Designing a minibinder for a Corynebacterium DUF2190 protein

The target is a DUF2190 domain-containing protein from Corynebacterium.

Target sequence: MFSNPARDYYQPGTDLTARATTTITGKTFVSISGPRTGGSIQVTTCNGTTPIIGVAKYDTNQGGLVGVARGAARILTITAGEAITAGQAVTSNQDGQVIPATEGQQIAGWAIDNATPGEDALISLAH

Starting binder: GITKQQLWNIFDKDNNPKLFKEWMEKAEELEKEGYTDSLYETLLDSAAKQVYEKYKGSELLKNQ

The two are predicted to dock like this:
């Protein structure tokens, strides 16, 4: 038997069930917004500086359950907040939309295609 | 068998708002019963499968 083991709590690379603490728009980045409640993690829209935990998979009202996609190497649709060029490192704006990253910003992933503002960008997630 | 992506596409909020609503209601019910994400299946996936099985073969799903 192992002593004091670290154990996987969630299936690696799978979606998570989360509780929205604010209204969340699908295809935007989310961040942890509080401790788990009822066994579900709590999330709100990433404001650009809060650490990203994943991507909301659909529109959810405050208090609702939202699917959160996460995991390195997954390629997802995320709403572009600015023009995106294939190959760019990307981050979140204040509304959780994907934008090109600049120096000092967290890297959420890399664009695999071009996108115009408001279009779905195809993003390979960093985590 | 039906894939997770195919299952979630059936419950798309824009295309099937009534099925999406039932999915979310089932998920809330399961959470109240003490279910949560596990190493084998997320709460949302469990809820989707249960609603899908309820309507499997019904007229509601045949044209989706």
């Amino acid at each position: 038997m192992f002593s004091n083991p670290a154990r996987d709590y969630y299936q690696p690379g799978t979606d998570l069930t989360a509780r929205a603490t604010t209204t969340i728009t699908g295809k935007t980045f989310v961040s942890i917004s509080g401790p788990r409640t009822g066994g579900s993690i709590q999330v709100t829209t990433c404001n650009g500086t809060t650490p990203i935990i994943g991507v909301a998979k659909y529109d959810t009202n405050q208090g609702g359950l939202v699917g959160v996609a996460r995991g390195a190497a997954r390629i997802l649709t995320i709403t572009a907040g600015e023009a995106i060029t294939a190959g760019q490192a990307v981050t979140s704006n204040q509304d959780g939309q994907v934008i090109p990253a600049t120096e000092g910003q967290q890297i959420a992933g890399w664009a695999i295609d071009n996108a115009t503002p408001g279009e779905d960008a195809l993003i390979s997630l960093a985590h | 068998g039906i894939t997770k992506q195919q299952l979630w596409n059936i419950f798309d909020k824009d295309n099937n708002p009534k099925l999406f609503k039932e999915w979310m209601e089932k998920a809330e019910e399961l959470e109240k019963e003490g279910y949560t994400d596990s190493l084998y299946e997320t709460l949302l996936d469990s809820a989707a499968k249960q609603v899908y099985e309820k309507y499997k073969g019904s007229e509601l799903l045949k044209n989706q």

Every structure and outcome here is a computed prediction, not a laboratory measurement.

1. What happens if we change the binder's loop residue Asp37 to His? Prediction: the mutation is neutral. Asp37 rests against target Tyr10 and Thr17 and hydrogen-bonds to Thr17. His37 keeps Tyr10 and touches target Gly39 but gives up Thr17. A new hydrogen bond from binder Thr42 to Thr17 may compensate. The starting design remains the template, the best design so far and the basis of the next variant.

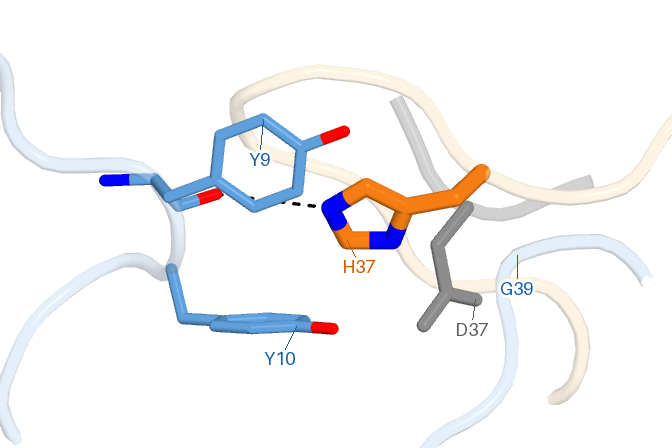
Asp37 to His, with the old side chain in gray, the new one in orange, and target Tyr9, Tyr10 and Gly39 in blue. Only one of the repeated predictions is pictured each time, with dashes for its possible hydrogen bonds; the discussion ignores those that don't recur across predictions.

2. How does the binder fare with Lys13 to Ser, Phe20 to Met and Leu44 to Tyr? Prediction: a loss, so the template stands. In the template, loop residue Lys13 hydrogen-bonds to the backbone of target Asp59, Phe20 in helix 2 lies against target Tyr58, and Leu44 in helix 3 meets target Thr17. The variant cannot be placed reliably on the target, and no single mutation can be blamed.

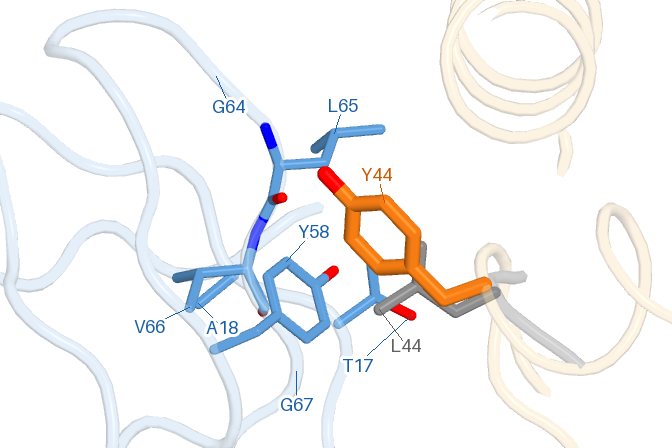
Leu44 to Tyr, overlaid on the template's pose near target Thr17, Tyr58 and Leu65.

3. What about Phe20 to Val, Ala27 to Val and Ser38 to Glu? Prediction: the set impairs binding and is dropped. Binder Ala27 and Ser38 only graze target Leu65 and Gln11, respectively, whereas Phe20 sits against target Tyr58. A short valine may fail to reach that ring, but with three mutations and no dependable model of the complex, this is conjecture.

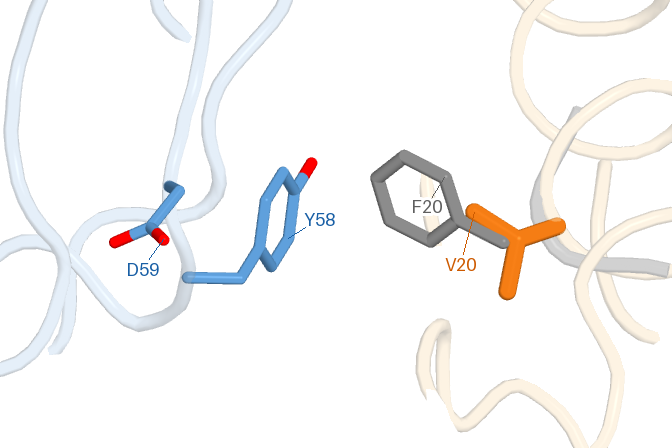
Phe20 to Val, overlaid on the template's pose beside target Tyr58 and Asp59.

4. Suppose we combine Trp8 to Glu, Glu28 to Trp, Glu31 to Trp and Asp37 to Met? Prediction: the effect is negative, and the template stays. Binder Trp8, in helix 1, covers target Lys57 and Tyr58, while Glu28 and Glu31 in helix 2 both form salt bridges with target Arg19. The variant has no convincing bound position, plausibly because it removes that aromatic cover, both bridging charges and the hydrogen-bonding side chain of Asp37 at once.

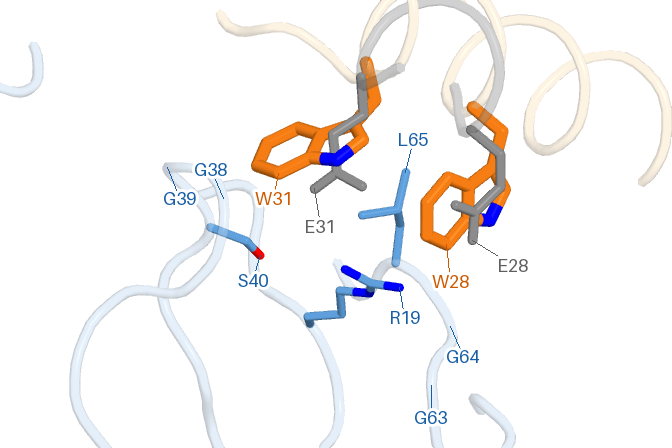
Glu31 to Trp and Glu28 to Trp, with target Arg19, Ser40 and Leu65.

5. What does Leu39 to Tyr do in the loop before helix 3? Prediction: a gain, and this variant becomes the template. Leu39 lies against target Asp8 and Tyr10, whereas Tyr39 in this model lies against Asp8 alone. A broad ring with a polar tip may suit this partly polar target loop, but the contacts themselves do not explain the improvement.

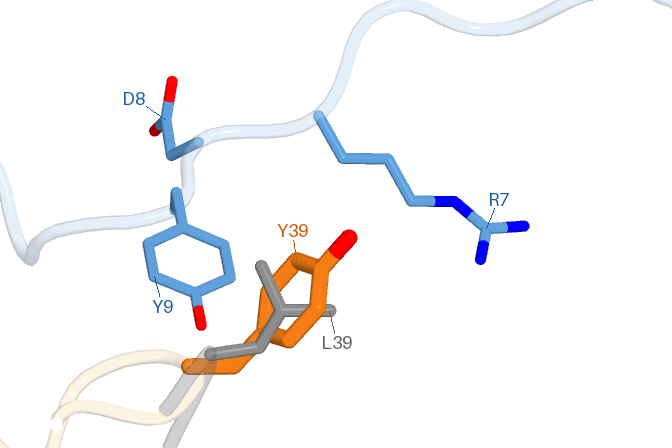
Leu39 to Tyr beside target Arg7, Asp8 and Tyr9, with the old binder overlaid on the new pose.

6. And Leu44 to Pro, in helix 3? Prediction: strongly deleterious, so leucine stays. Leu44 both nestles against target Thr17 and hydrogen-bonds to it through the binder backbone. Proline has no amide hydrogen and restricts the backbone, so it could disturb both the bond and the helix. The variant yields no trustworthy complex in which to check this.

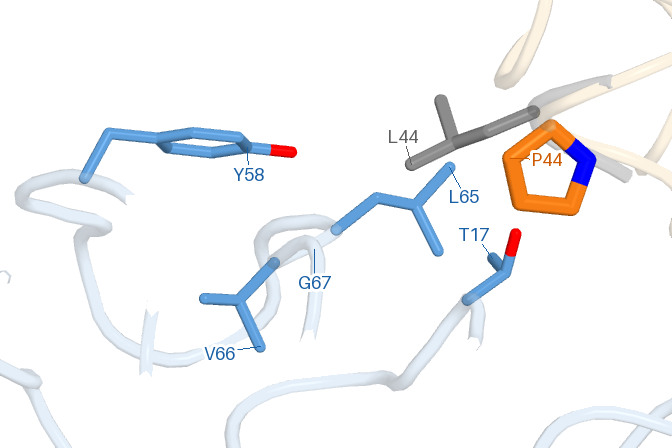
Leu44 to Pro, overlaid on the template's pose near target Thr17, Tyr58 and Val66.

7. What follows from Glu31 to Lys? Prediction: a poorer binder, which is set aside. Binder Glu31 forms a salt bridge with target Arg19, and lysine would put a positive charge near that arginine. Repulsion is a reasonable inference, although the variant's placement is uncertain. A charge reversal cannot tell us whether the original bridge is itself needed.

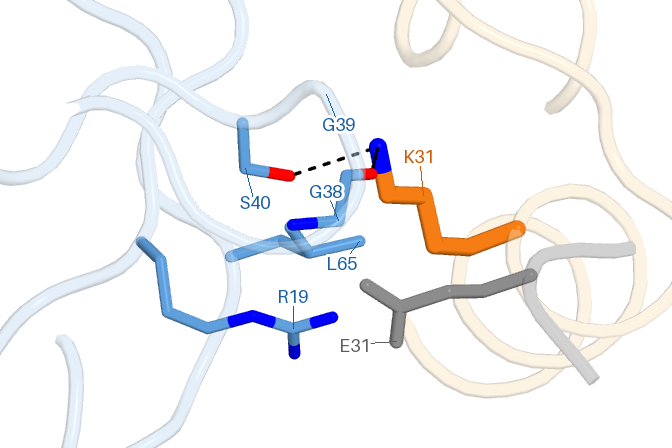
Glu31 to Lys, with target Arg19, Ser40 and Leu65.

8. How does Lys13 to Gln compare? Prediction: it improves binding and joins the template. By now binder Lys13 only brushes target Asp59. Gln13 settles against target Tyr58 and Asp59 and hydrogen-bonds to the Asp59 backbone. The shorter, neutral amide seems to fit this loop better, even though binder Thr36 loses a hydrogen bond to the backbone of target Gly39.

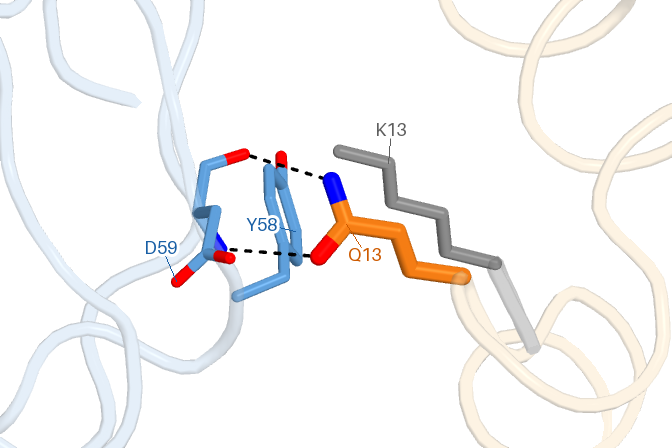
Lys13 to Gln beside target Tyr58 and Asp59.

9. What do Trp23 to Met, Met24 to Ile and Thr42 to Asn do together? Prediction: the effect is positive, and all three carry forward. Binder position 23 has no stable target contact before or after, and Ile24 keeps the packing on target Tyr58. Position 42 exchanges a hydrogen bond to target Thr17 for one to the backbone of target Asp15. Among other shifts, binder Lys4 leaves target Gln11 for a salt bridge with Asp15, and binder Trp8 trades target Asp15 and Gly67 for Tyr58. The credit belongs to the set.

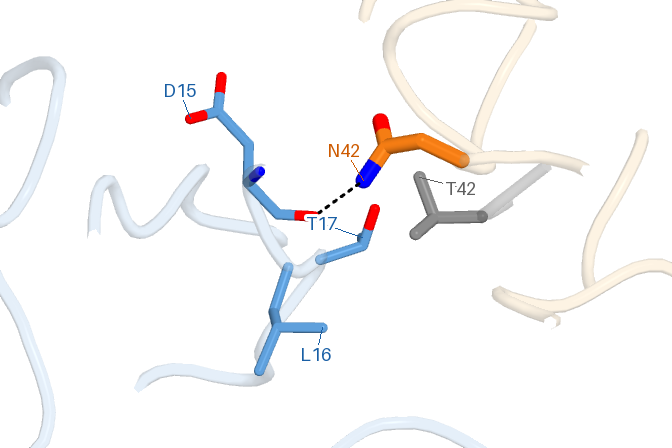
Thr42 to Asn, with target Asp15, Leu16 and Thr17.

10. Where do Asn9 to Asp, Glu31 to Ala, Ser38 to Asp and Lys49 to Leu take us? Prediction: a gain, giving a new template. Binder positions 9 and 49 make no lasting target contact, and 38 only skims the target loop around Tyr10. Ala31 gives up the salt bridge to target Arg19 and a hydrogen bond to target Ser40, while binder Asn42 adds a bond to target Thr17. These contacts do not readily explain the gain, but the Glu31 bridge appears dispensable here.

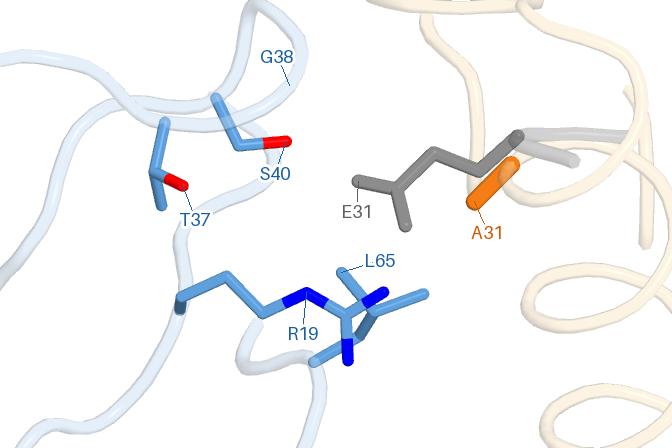
Glu31 to Ala, with target Arg19, Ser40 and Leu65.

11. What would you expect from Gln13 to Arg, Tyr39 to Asn, Asn42 to Arg and Leu44 to Glu? Prediction: a large loss, and none is kept. All four binder positions touch the target in the template, where Tyr39 now spans target Asp8, Tyr10 and Gln11, and Leu44 meets target Thr17 and Tyr58. Putting a charge in place of that leucine may be costly, but no reliable complex emerges and the causes cannot be separated.

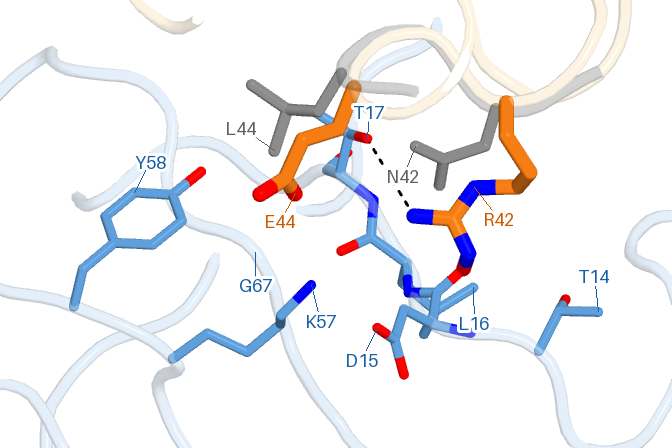
Leu44 to Glu and Asn42 to Arg, with target Asp15, Thr17, Lys57 and Tyr58.

12. What is the effect of Ala27 to Ser in helix 2? Prediction: it greatly impairs binding, so alanine remains. Either side chain makes only glancing contact with target Leu65, and the visible difference is that binder Gln13 stops packing against target Tyr58. That hardly accounts for so large an effect. Serine's polarity and weaker preference for helices may unsettle the binder itself.

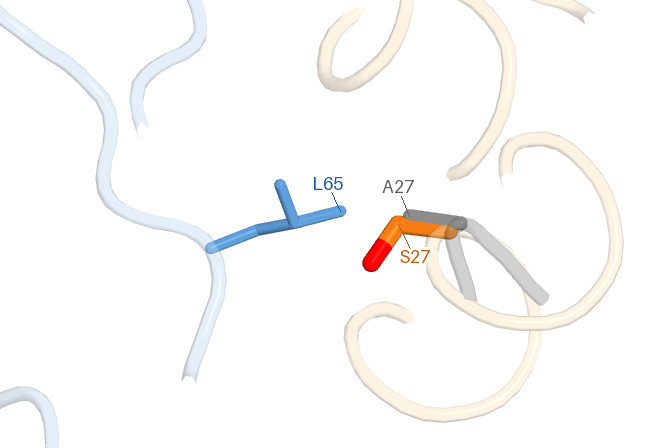
Ala27 to Ser beside target Leu65.

13. How about Phe20 to Leu on its own? Prediction: a much poorer binder, and the template is unchanged. Leu20 still meets target Tyr58, and binder Gln13 even adds a hydrogen bond to target Asp59. However, binder Leu44 loses Tyr58, and binder Lys4 loses its salt bridge with target Asp15. The phenyl ring may hold the surrounding interface in a way that leucine cannot.

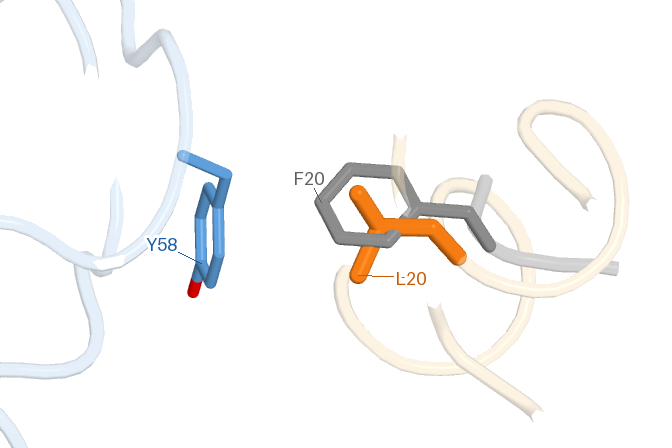
Phe20 to Leu beside target Tyr58.

14. What if we make Ile24 to Val, Glu28 to Met and Leu44 to Thr? Prediction: the effect is strongly negative, and the variant is discarded. In the template, Ile24 and Leu44 press against target Tyr58, while Glu28 pairs with target Arg19 and rests on target Leu65. Smaller side chains and a missing charge could weaken both patches, though the variant's bound arrangement is too uncertain to tell.

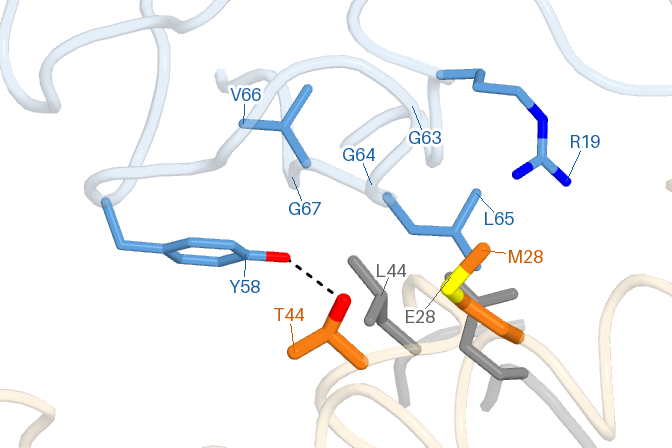
Leu44 to Thr and Glu28 to Met, with target Arg19, Tyr58 and Leu65.

15. How do Lys4 to Leu, Ala31 to Glu, Asn42 to Ser and Leu44 to Ile add up? Prediction: a large loss, leaving the template in place. Binder Glu31 regains target Arg19 and Ser40, but Leu4 cannot form the salt bridge to target Asp15, and Ser42 loses the hydrogen bonds to target Asp15 and Thr17. Ile44 holds Thr17 but no longer packs against target Tyr58. Together, these losses seem to outweigh the restored bridge.

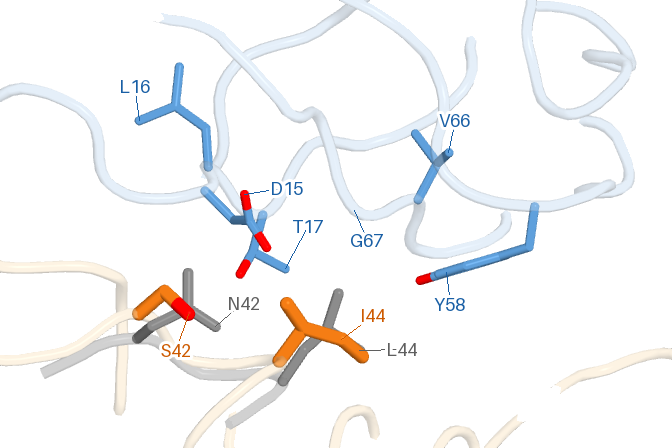
Leu44 to Ile and Asn42 to Ser, with target Asp15, Thr17 and Tyr58.

16. What comes of Gln13 to Leu, Ile24 to Val and Leu44 to Ala? Prediction: the combination is highly deleterious and is not adopted. All three template residues touch target Tyr58. Leu13 has no side-chain amide to offer the backbone of target Asp59, and Val24 and Ala44 supply less nonpolar surface. Poorer packing around Tyr58 is plausible, but there is no credible bound model to confirm it.

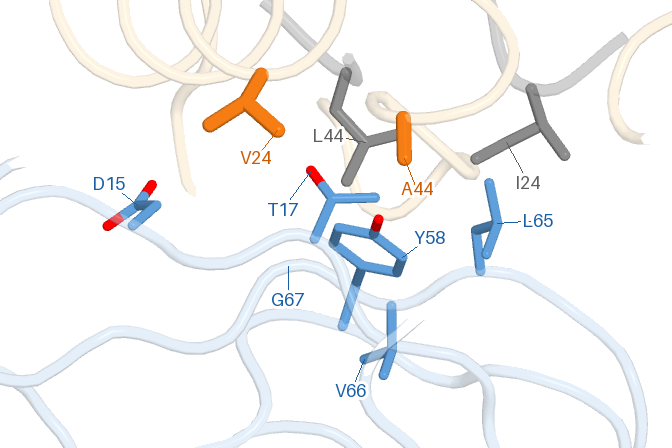
Leu44 to Ala and Ile24 to Val, with target Thr17, Tyr58 and Leu65.

17. What does Tyr39 to Leu, restoring the starting residue, do in this template? Prediction: it impairs binding, so tyrosine stays. The backbone-to-backbone hydrogen bond with target Tyr9 survives, but the packing against target Asp8, Tyr10 and Gln11 disappears. This agrees with variant 5 and suggests that the ring covers this loop better than leucine does.

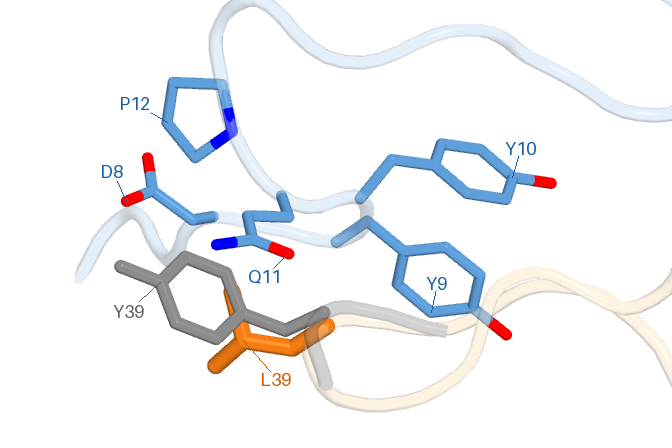
Tyr39 to Leu, with target Asp8, Tyr9, Tyr10 and Gln11.

18. How does the template respond to Asp37 to Tyr? Prediction: a large loss, and aspartate is retained. Asp37 lies against target Tyr10 and hydrogen-bonds to target Thr17, whereas Tyr37 finds no stable contact. Binder Thr36 also loses its bond to target Gly39, and binder Tyr39 trades packing on target Asp8 and Gln11 for Tyr9. Since histidine is tolerated in the starting design without the Thr17 bonds, tyrosine's bulk may be the problem, though the templates differ.

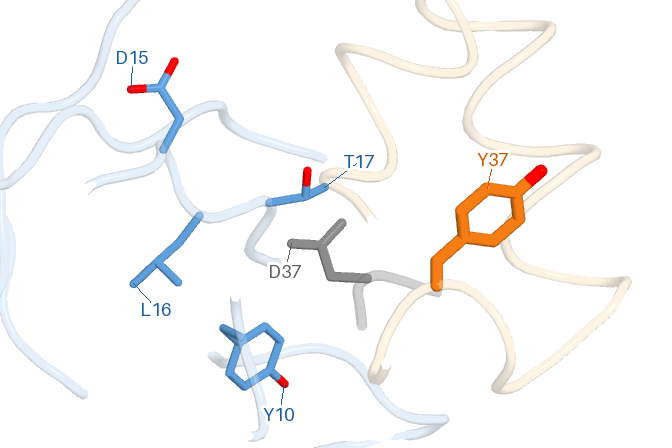
Asp37 to Tyr, with target Tyr10, Asp15, Leu16 and Thr17.

The best design is variant 10, a far better predicted binder than the start, with a confidently modelled interface. It combines the mutations of variants 5, 8, 9 and 10.

Final binder: GITKQQLWDIFDQDNNPKLFKEMIEKAEELAKEGYTDDYYENLLDSAALQVYEKYKGSELLKNQ

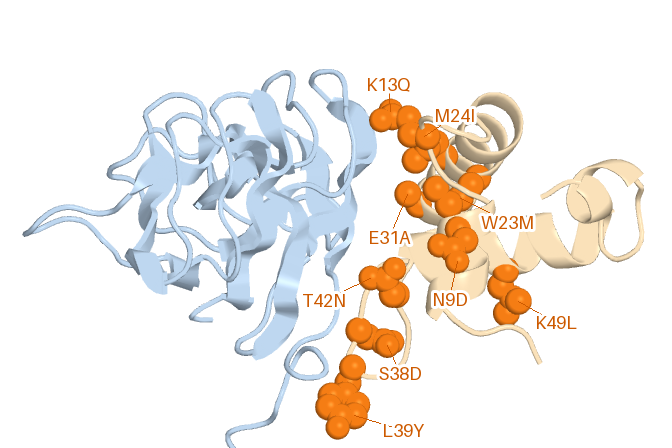
The final complex, with the target in pale blue, the binder in pale orange and side chains that differ from the start as orange spheres.

What, then, does this target want from a binder? The predictions favor surrounding target Tyr58 with large nonpolar side chains, here binder Trp8, Phe20, Ile24 and Leu44, along with a neutral amide, Gln13, that reaches the backbone of target Asp59. In the binder loop before helix 3, they favor an aromatic Tyr39 over target Asp8, Tyr10 and Gln11, and compact polar residues, Asp37 and Asn42, at target Thr17. Binder Lys4 and Glu28 supply opposite charges for target Asp15 and Arg19. Single mutations support the choices at 13, 20, 37 and 39, while the others rest mainly on modelled contacts and combined changes.

The predictions disfavor leucine at binder position 20 or 39, serine in place of Ala27, lysine at 31 and tyrosine at 37. Every variant that replaces Leu44 is a predicted loss, although only proline is tried alone. Position 31 can apparently do without its salt bridge, while Ala27 matters despite scarcely meeting the target, so contacts alone are an incomplete guide to what to keep.